# Shaping a nanobody against a PqqD family protein

The starting design was a nanobody (VHH) that rested its CDR2 and CDR3 loops against a PqqD family protein from Mycoplasmatota. Every structure and binding effect here was computed by a predictive model rather than measured.

Target: MNKDIEIKKSPKKLYIFSEDREIILEDNSKAYVLFEIIENGEKFLVLTNGEAFIFTKEVNNRLEELEDSGEIEILLDLLSDFLDENILVDKDGNSIMDKLILDSEETNE

Starting nanobody: QVQLVESGGGLVQPGRSLRLSCAASGYPVSSYDQAWYRQAPGKQRELVASILSSGITVYADSVKGRFTISRDNGKNTVYLQMNSLKPEDTAVYYCNVIFRKYWGQGTQVTVSS

A model of the two together, with the target as the first chain:
């Protein structure tokens, strides 16, 4: 195994503000699914509203925001990998990464 | 320009306490997910504690109950209170905004008899 296993790892545009990603949270705000994962029979979803990441777990067919440090730590690692592979864009194809990540691409001032 | 400066490290005996400070400029600490990381020689940098913009705090299992992350929005500063220090806490400690890829010099914490 050599170090070049990252073939085709150039980030690709991901149009996140689509109806098939949309979830209406309990406060009637909108969020969009970035990815989901099932671990030990529990379903976790990482969402964004375009300004922040939201870490949730499905409990009794409802989404609850995570407060468990171990669960959030795991999801942060997975989100890091996800963002290495994807550039999140709005409906016009413009990157929203500067709104989500401080110093997302450069800034040497 | 975004800048974060770590301070407060030092050499201490096991069981003692230290408070690390992360003075931030160029952005408000309340608007982003802040975290402390550490890196011991020969190991990968690991997340120690984070305080999300929502106020939720997250801790690695190895520091739960001993470390407390907090922030002072008026001073634009993030803190890590480290109690009951152990030799395995020895590392260079860094603060950052989660997912930001630029790192400062960190502050050395050494716990030794």
């Amino acid at each position: 195994m050599n170090k070049d296993i990252e073939i085709k790892k150039s980030p690709k545009k991901l149009y996140i503000f689509s109806e098939d990603r949309e979830i209406i949270l309990e406060d009637n705000s909108k969020a969009y699914v970035l990815f989901e994962i099932i671990e030990n029979g529990e379903k976790f979803l990482v969402l964004t509203n375009g300004e922040a990441f939201i870490f949730t777990k499905e409990v009794n067919n409802r989404l609850e925001e995570l407060e468990d440090s171990g669960e959030i730590e795991i999801l942060l690692d997975l989100l890091s990998d996800f963002l290495d592979e994807n550039i999140l864009v709005d409906k016009d194809g413009n990157s929203i990464m500067d709104k989500l990540i401080l110093d997302s691409e450069e800034t040497n001032e | 320009q975004v800048q974060l400066v770590e301070s407060g490290g030092g050499l201490v005996q096991p069981g003692r306490s230290l408070r690390l400070s992360c003075a931030a400029s160029g952005y408000p600490v309340s608007s982003y997910d802040q975290a402390w990381y550490r890196q011991a020689p020969g190991k990968q940098r690991e997340l120690v504690a984070s305080i999300l913009s929502s106020g939720i705090t997250v801790y690695a299992d190895s520091v739960k109950g001993r470390f407390t992350i907090s922030r002072d929005n008026g001073k634009n500063t993030v803190y890590l209170q480290m109690n009951s220090l152990k030799p395995e806490d020895t590392a260079v400690y860094y603060c950052n905004v989660i997912f930001r890829k630029y790192w400062g010099q960190g502050t050395q914490v050494t716990v030794s008899s």

Numbering runs sequentially along each chain, without an antibody scheme. In CDR3, F99 lay against target F53, L79, S80, L83 and I101. In CDR2, I56 and V58 covered target E65, E67, S69 and I72. Binder V2, Y27, Y32, V97 and R100 gathered around target L102.

## Mutant 1

S54N + R100K + Y102W scored far below the starting design. Binder S54 had grazed target E65, R100 had leaned on target L102, and Y102 had hydrogen-bonded to the backbone of target E105. No reliable binding pose emerged, leaving the cause unresolved.

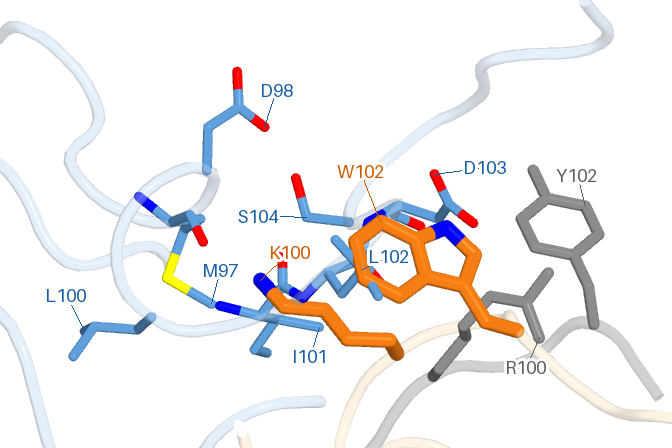
R100K + Y102W are overlaid on the earlier pose near target L100 to S104, with old side chains gray, new ones orange and target residues blue. Here and below, any dashes link polar atoms that lie close in one sampled model; only those that persist from model to model count as bonds in the text.

## Mutant 2

Y59R + R100K was predicted to diminish binding sharply. Binder Y59 had only brushed target S69 and E73, and the mutant could not be placed reliably. R100K was common to both losses so far, which made it a suspect without isolating it.

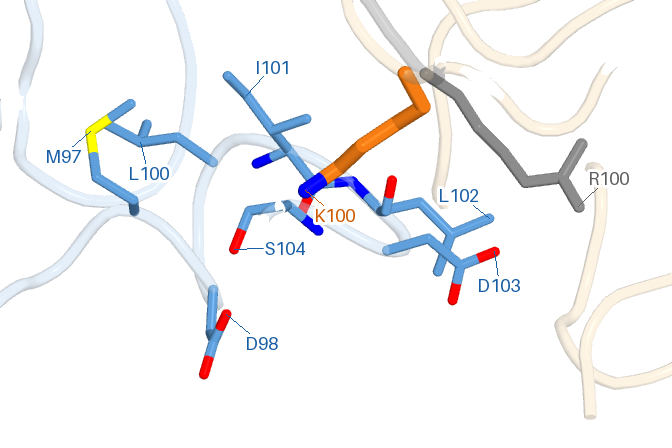
R100K is overlaid on the earlier pose near target I101, L102 and D103.

## Mutant 3

I98L was predicted to boost binding greatly and gave the new working design. Isoleucine had scarcely reached target L76, whereas leucine packed against it. Binder V58 also reached that residue, and the K101 backbone hydrogen-bonded to target D103, although V97 left target L102. Moving the side-chain branch one carbon outward probably improved the fit against the target helix.

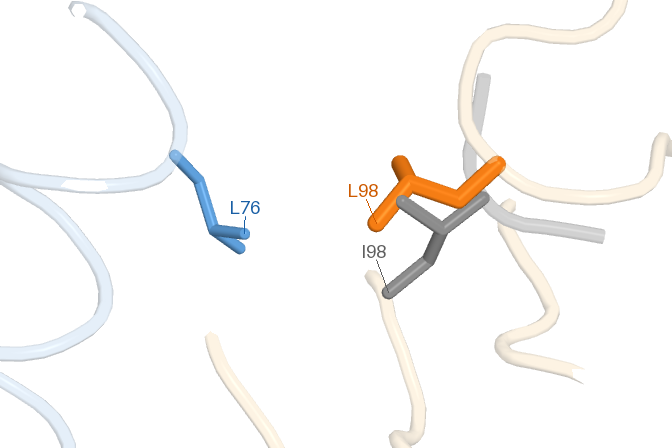
I98L is shown beside target L76.

## Mutant 4

R100G + K101R scored far below the working design. Binder R100 had hydrogen-bonded to the backbone of target L102 and S104, while K101 had formed a salt bridge with target D84. Either interaction might have suffered, but there was no dependable pose to inspect.

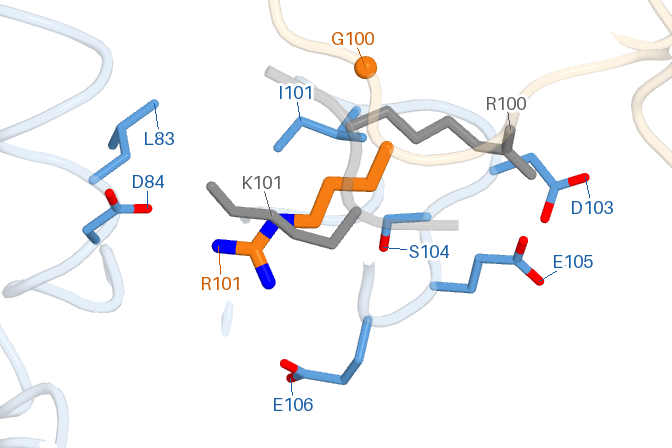
R100G + K101R are shown with target L83, D84, I101 and D103.

## Mutant 5

With Y32E + L98I, predicted binding diminished steeply, and no convincing pose remained. The pair undid the favorable leucine and removed a ring that had rested on target L100 and L102. Adding negative charge against this acidic target may have compounded the reversal.

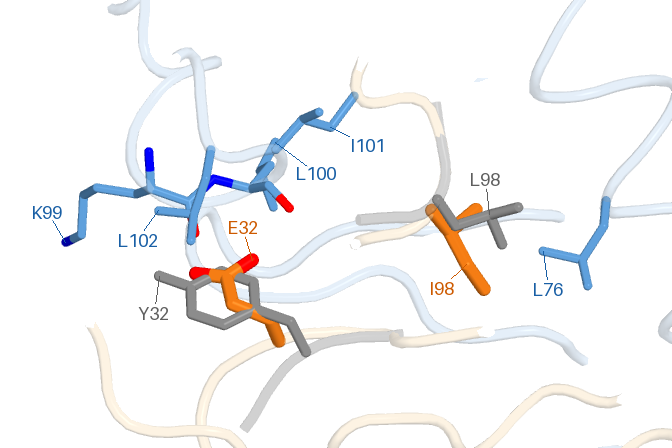
Y32E + L98I are shown with target L76 and K99 to L102.

## Mutant 6

Y27V + Y102F scored far below the working design and left the pose uncertain. Binder Y27 had touched target L102, and Y102 had lain along target D103 to E105. The effects of losing one tyrosine's ring and the other's hydroxyl could not be separated.

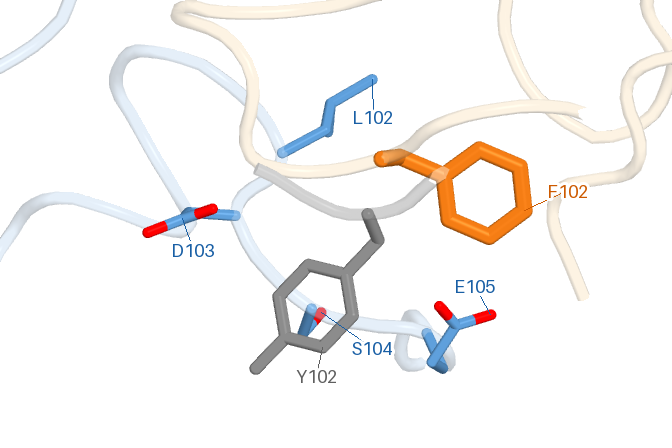
Y102F is overlaid on the earlier pose near target L102 to E105.

## Mutant 7

Y32K + I56V + Y102L scored above the working design, and all three mutations were carried forward. Where Y32 had packed against target L100 and L102, K32 kept the latter contact and hydrogen-bonded to the backbone of target E51, K99 and L100. Lysine's flexible chain and terminal amine suit such carbonyl clusters.

Binder V56 retained target I72 and added target E67 and S69, while binder L102 gave up most of the tyrosine's packing. The new hydrogen bonds plausibly helped, but no mutation was tested alone.

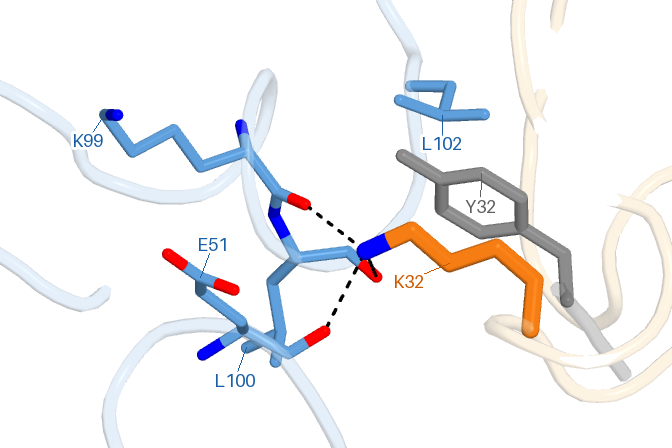
Y32K is shown with target E51, K99, L100 and L102.

## Mutant 8

S54R + R100G was predicted to boost binding, and both mutations joined the working design. Serine had hardly reached target E65, but the longer, positive R54 formed salt bridges with target D27 and E65 and lay against target I54. G100 surrendered arginine's hold on target I101 to D103.

The pose shifted: K32 gained a salt bridge with target E51, D33 met target A52 and F53, and Y27 and K32 drew away from target L102. Charge pairing probably contributed to the gain. R100G had also appeared in mutant 4, so either K101R or the different background likely mattered there.

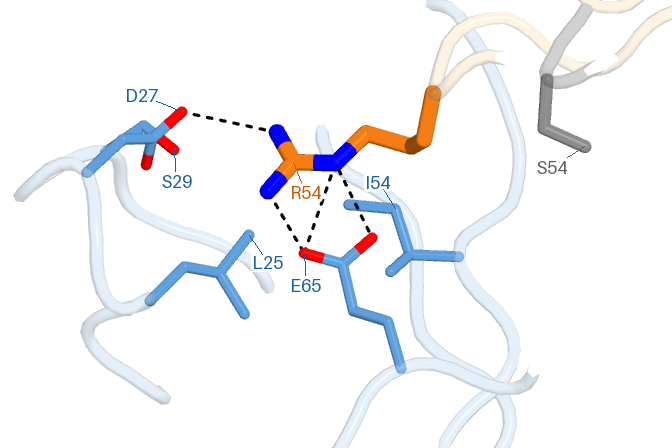
S54R is shown with target D27, I54 and E65.

## Mutant 9

G100P + L102Y scored far below the new working design, with no trustworthy pose. Binder G100 had skimmed target I101, and binder L102 had come to rest on target L102. Proline may have restricted the loop, or the restored tyrosine may no longer have fitted.

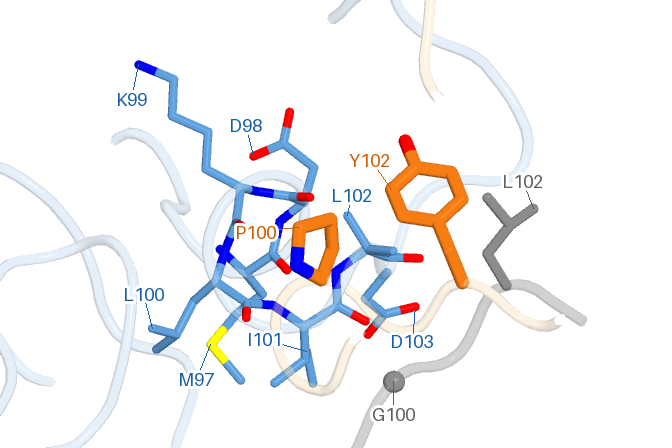
G100P + L102Y are overlaid on the earlier pose near target M97 to D103.

## Mutant 10

S53T + R54P + F99D was predicted to diminish binding severely, and its placement was unreliable. Binder S53 had made little contact, but proline removed the charge behind R54's salt bridges. Aspartate replaced a ring seated among target L76, L79, S80 and L83, a largely hydrophobic patch probably hostile to charge.

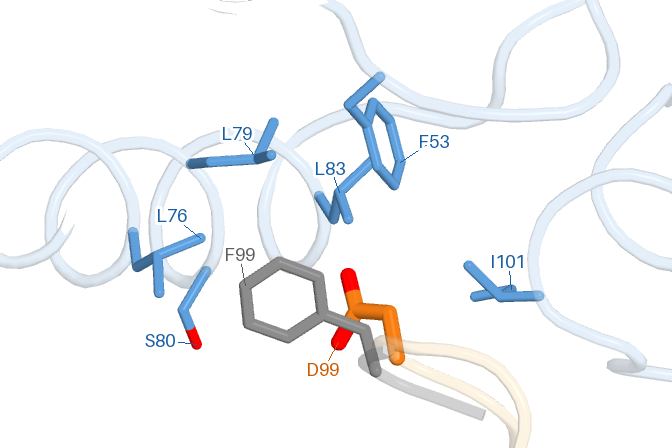
F99D is overlaid on the earlier pose among target F53, L76, L79 and L83.

## Mutant 11

L98F + F99W scored far below the working design. F98 touched target L76 more fully than leucine now did, while W99 traded target L83 for target I101. However, the pose shifted, breaking K32's salt bridge and separating D33 from target A52 and L52 from target F55. The larger rings seemingly fitted at the expense of contacts elsewhere.

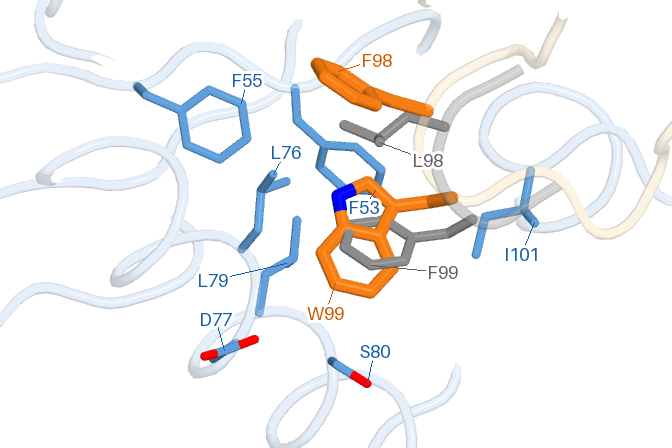
L98F + F99W are shown with target L76, L79, S80 and I101.

## Mutant 12

For Y59L + L102T, predicted binding diminished. Binder position 59, previously just grazing target E73, gained a backbone hydrogen bond to target S69. The smaller, polar T102 lost the packing against target L102. Binder K64 also lost its salt bridge to target E73, and K101 its backbone bond to target I101, losses that apparently outweighed the gains.

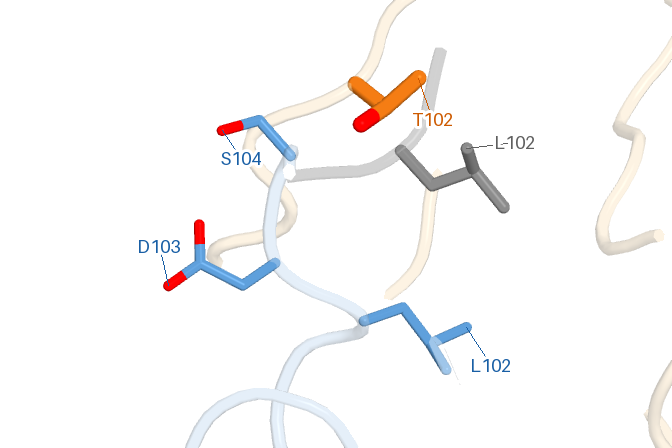
Binder L102T is shown with target L102, D103 and S104.

## Mutant 13

V58S + K101M scored far below the working design. S58 kept target I72 and hydrogen-bonded to target S69 but left target E73, while M101 lost the backbone bond to target I101 and contact with target D103. Binder L52's packing against target F55 and K64's salt bridge also disappeared. Reduced hydrophobic coverage and lost positive charge could both have contributed.

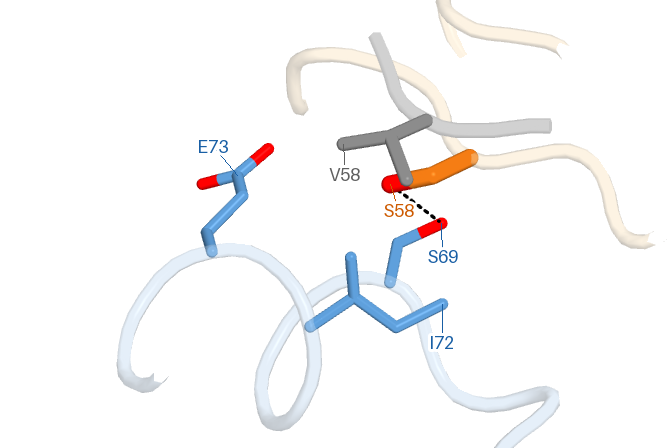
V58S is shown with target S69, I72 and E73.

## Mutant 14

S31T scored about level with the working design and was not kept. Both side chains merely brushed target E51 and A52, so the added methyl group apparently had little to engage.

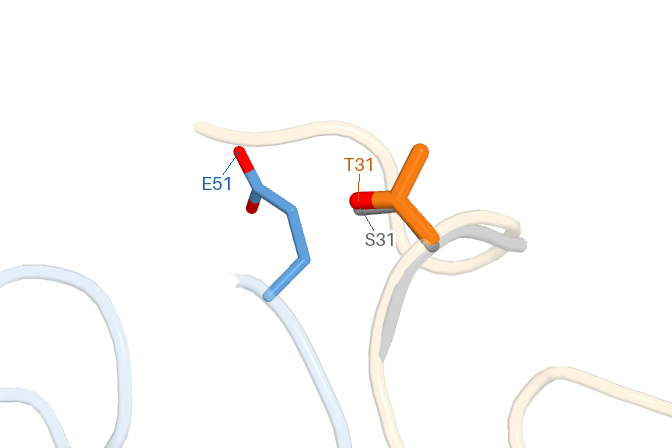
S31T is shown beside target E51.

## Mutant 15

D33F alone was predicted to diminish binding greatly. Aspartate had rested against target A52 and hydrogen-bonded to the backbone of target F53. Phenylalanine instead met target L76 in a different pose. A bulky ring unable to make that bond was probably incompatible with the previous arrangement.

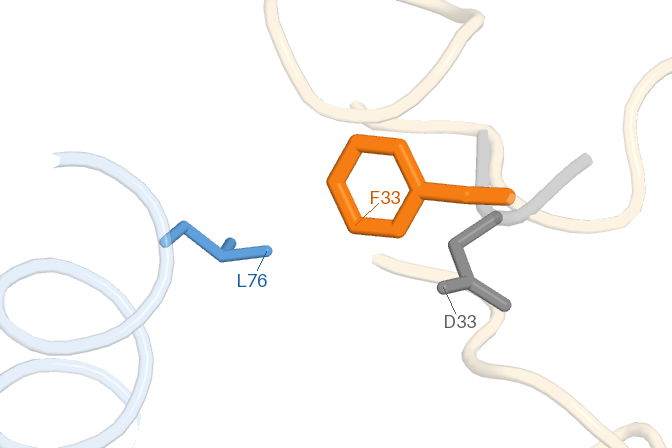
D33F is shown beside target L76, with the old binder overlaid on the new pose.

## Mutant 16

Y27H + V58T + Y59E scored far below the working design. Binder positions 27 and 59 stayed peripheral, and T58 exchanged target E73 for target S69. Farther away, K101's backbone bond and binder L102's packing were lost. The local contacts hardly explained so large a drop, although E59 may have been repelled by target E73.

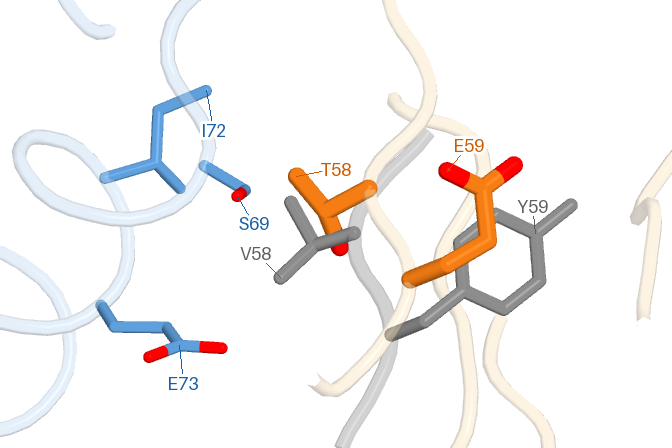
V58T + Y59E are shown with target S69, I72 and E73.

## Mutant 17

D33S + V56W was predicted to diminish binding heavily and yielded no credible pose. Serine may have been too short to keep D33's bond to target F53, and tryptophan too large for V56's place against target E67 and I72.

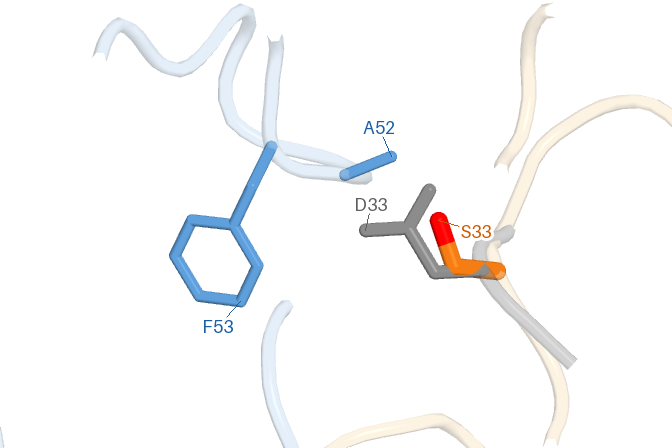
D33S is overlaid on the earlier pose near target A52 and F53.

## What the target wanted

Mutant 8 was the best design and scored far above the start, carrying Y32K + S54R + I56V + I98L + R100G + Y102L.

Final nanobody: QVQLVESGGGLVQPGRSLRLSCAASGYPVSSKDQAWYRQAPGKQRELVASILSRGVTVYADSVKGRFTISRDNGKNTVYLQMNSLKPEDTAVYYCNVLFGKLWGQGTQVTVSS

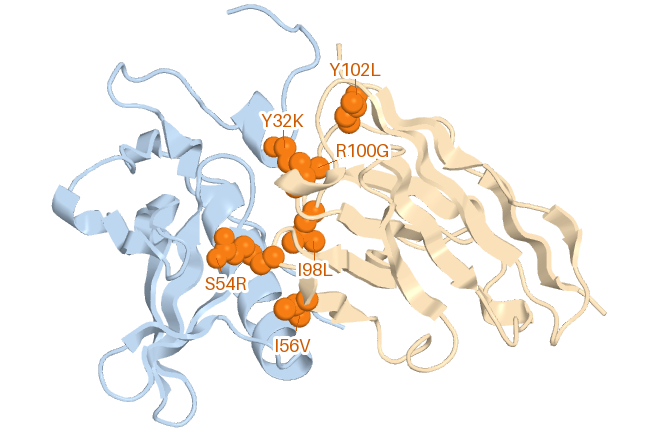
The final complex is shown with the target pale blue, the binder pale orange and side chains differing from the start as orange spheres.

The predictions favored moderately sized hydrophobic side chains along the target helix: leucine at binder position 98, phenylalanine at 99, and valines at 56 and 58, with binder L52 covering target F55 and I72. Only I98L was shown to help on its own.

Around this patch, they favored long, positive side chains, with K32 facing target E51, R54 facing target D27 and E65, and K64 facing target E73. Binder D33 and the K101 backbone anchored the target backbone at F53 and I101, while binder V2, V97 and L102 enclosed target L102.

The predictions argued against an aromatic ring at binder position 33 and against enlarging 98 and 99 together. Less certainly, since these came with other mutations, they disfavored acidic residues at 32, 59 or 99, polar residues at 58, and proline at 54 or 100.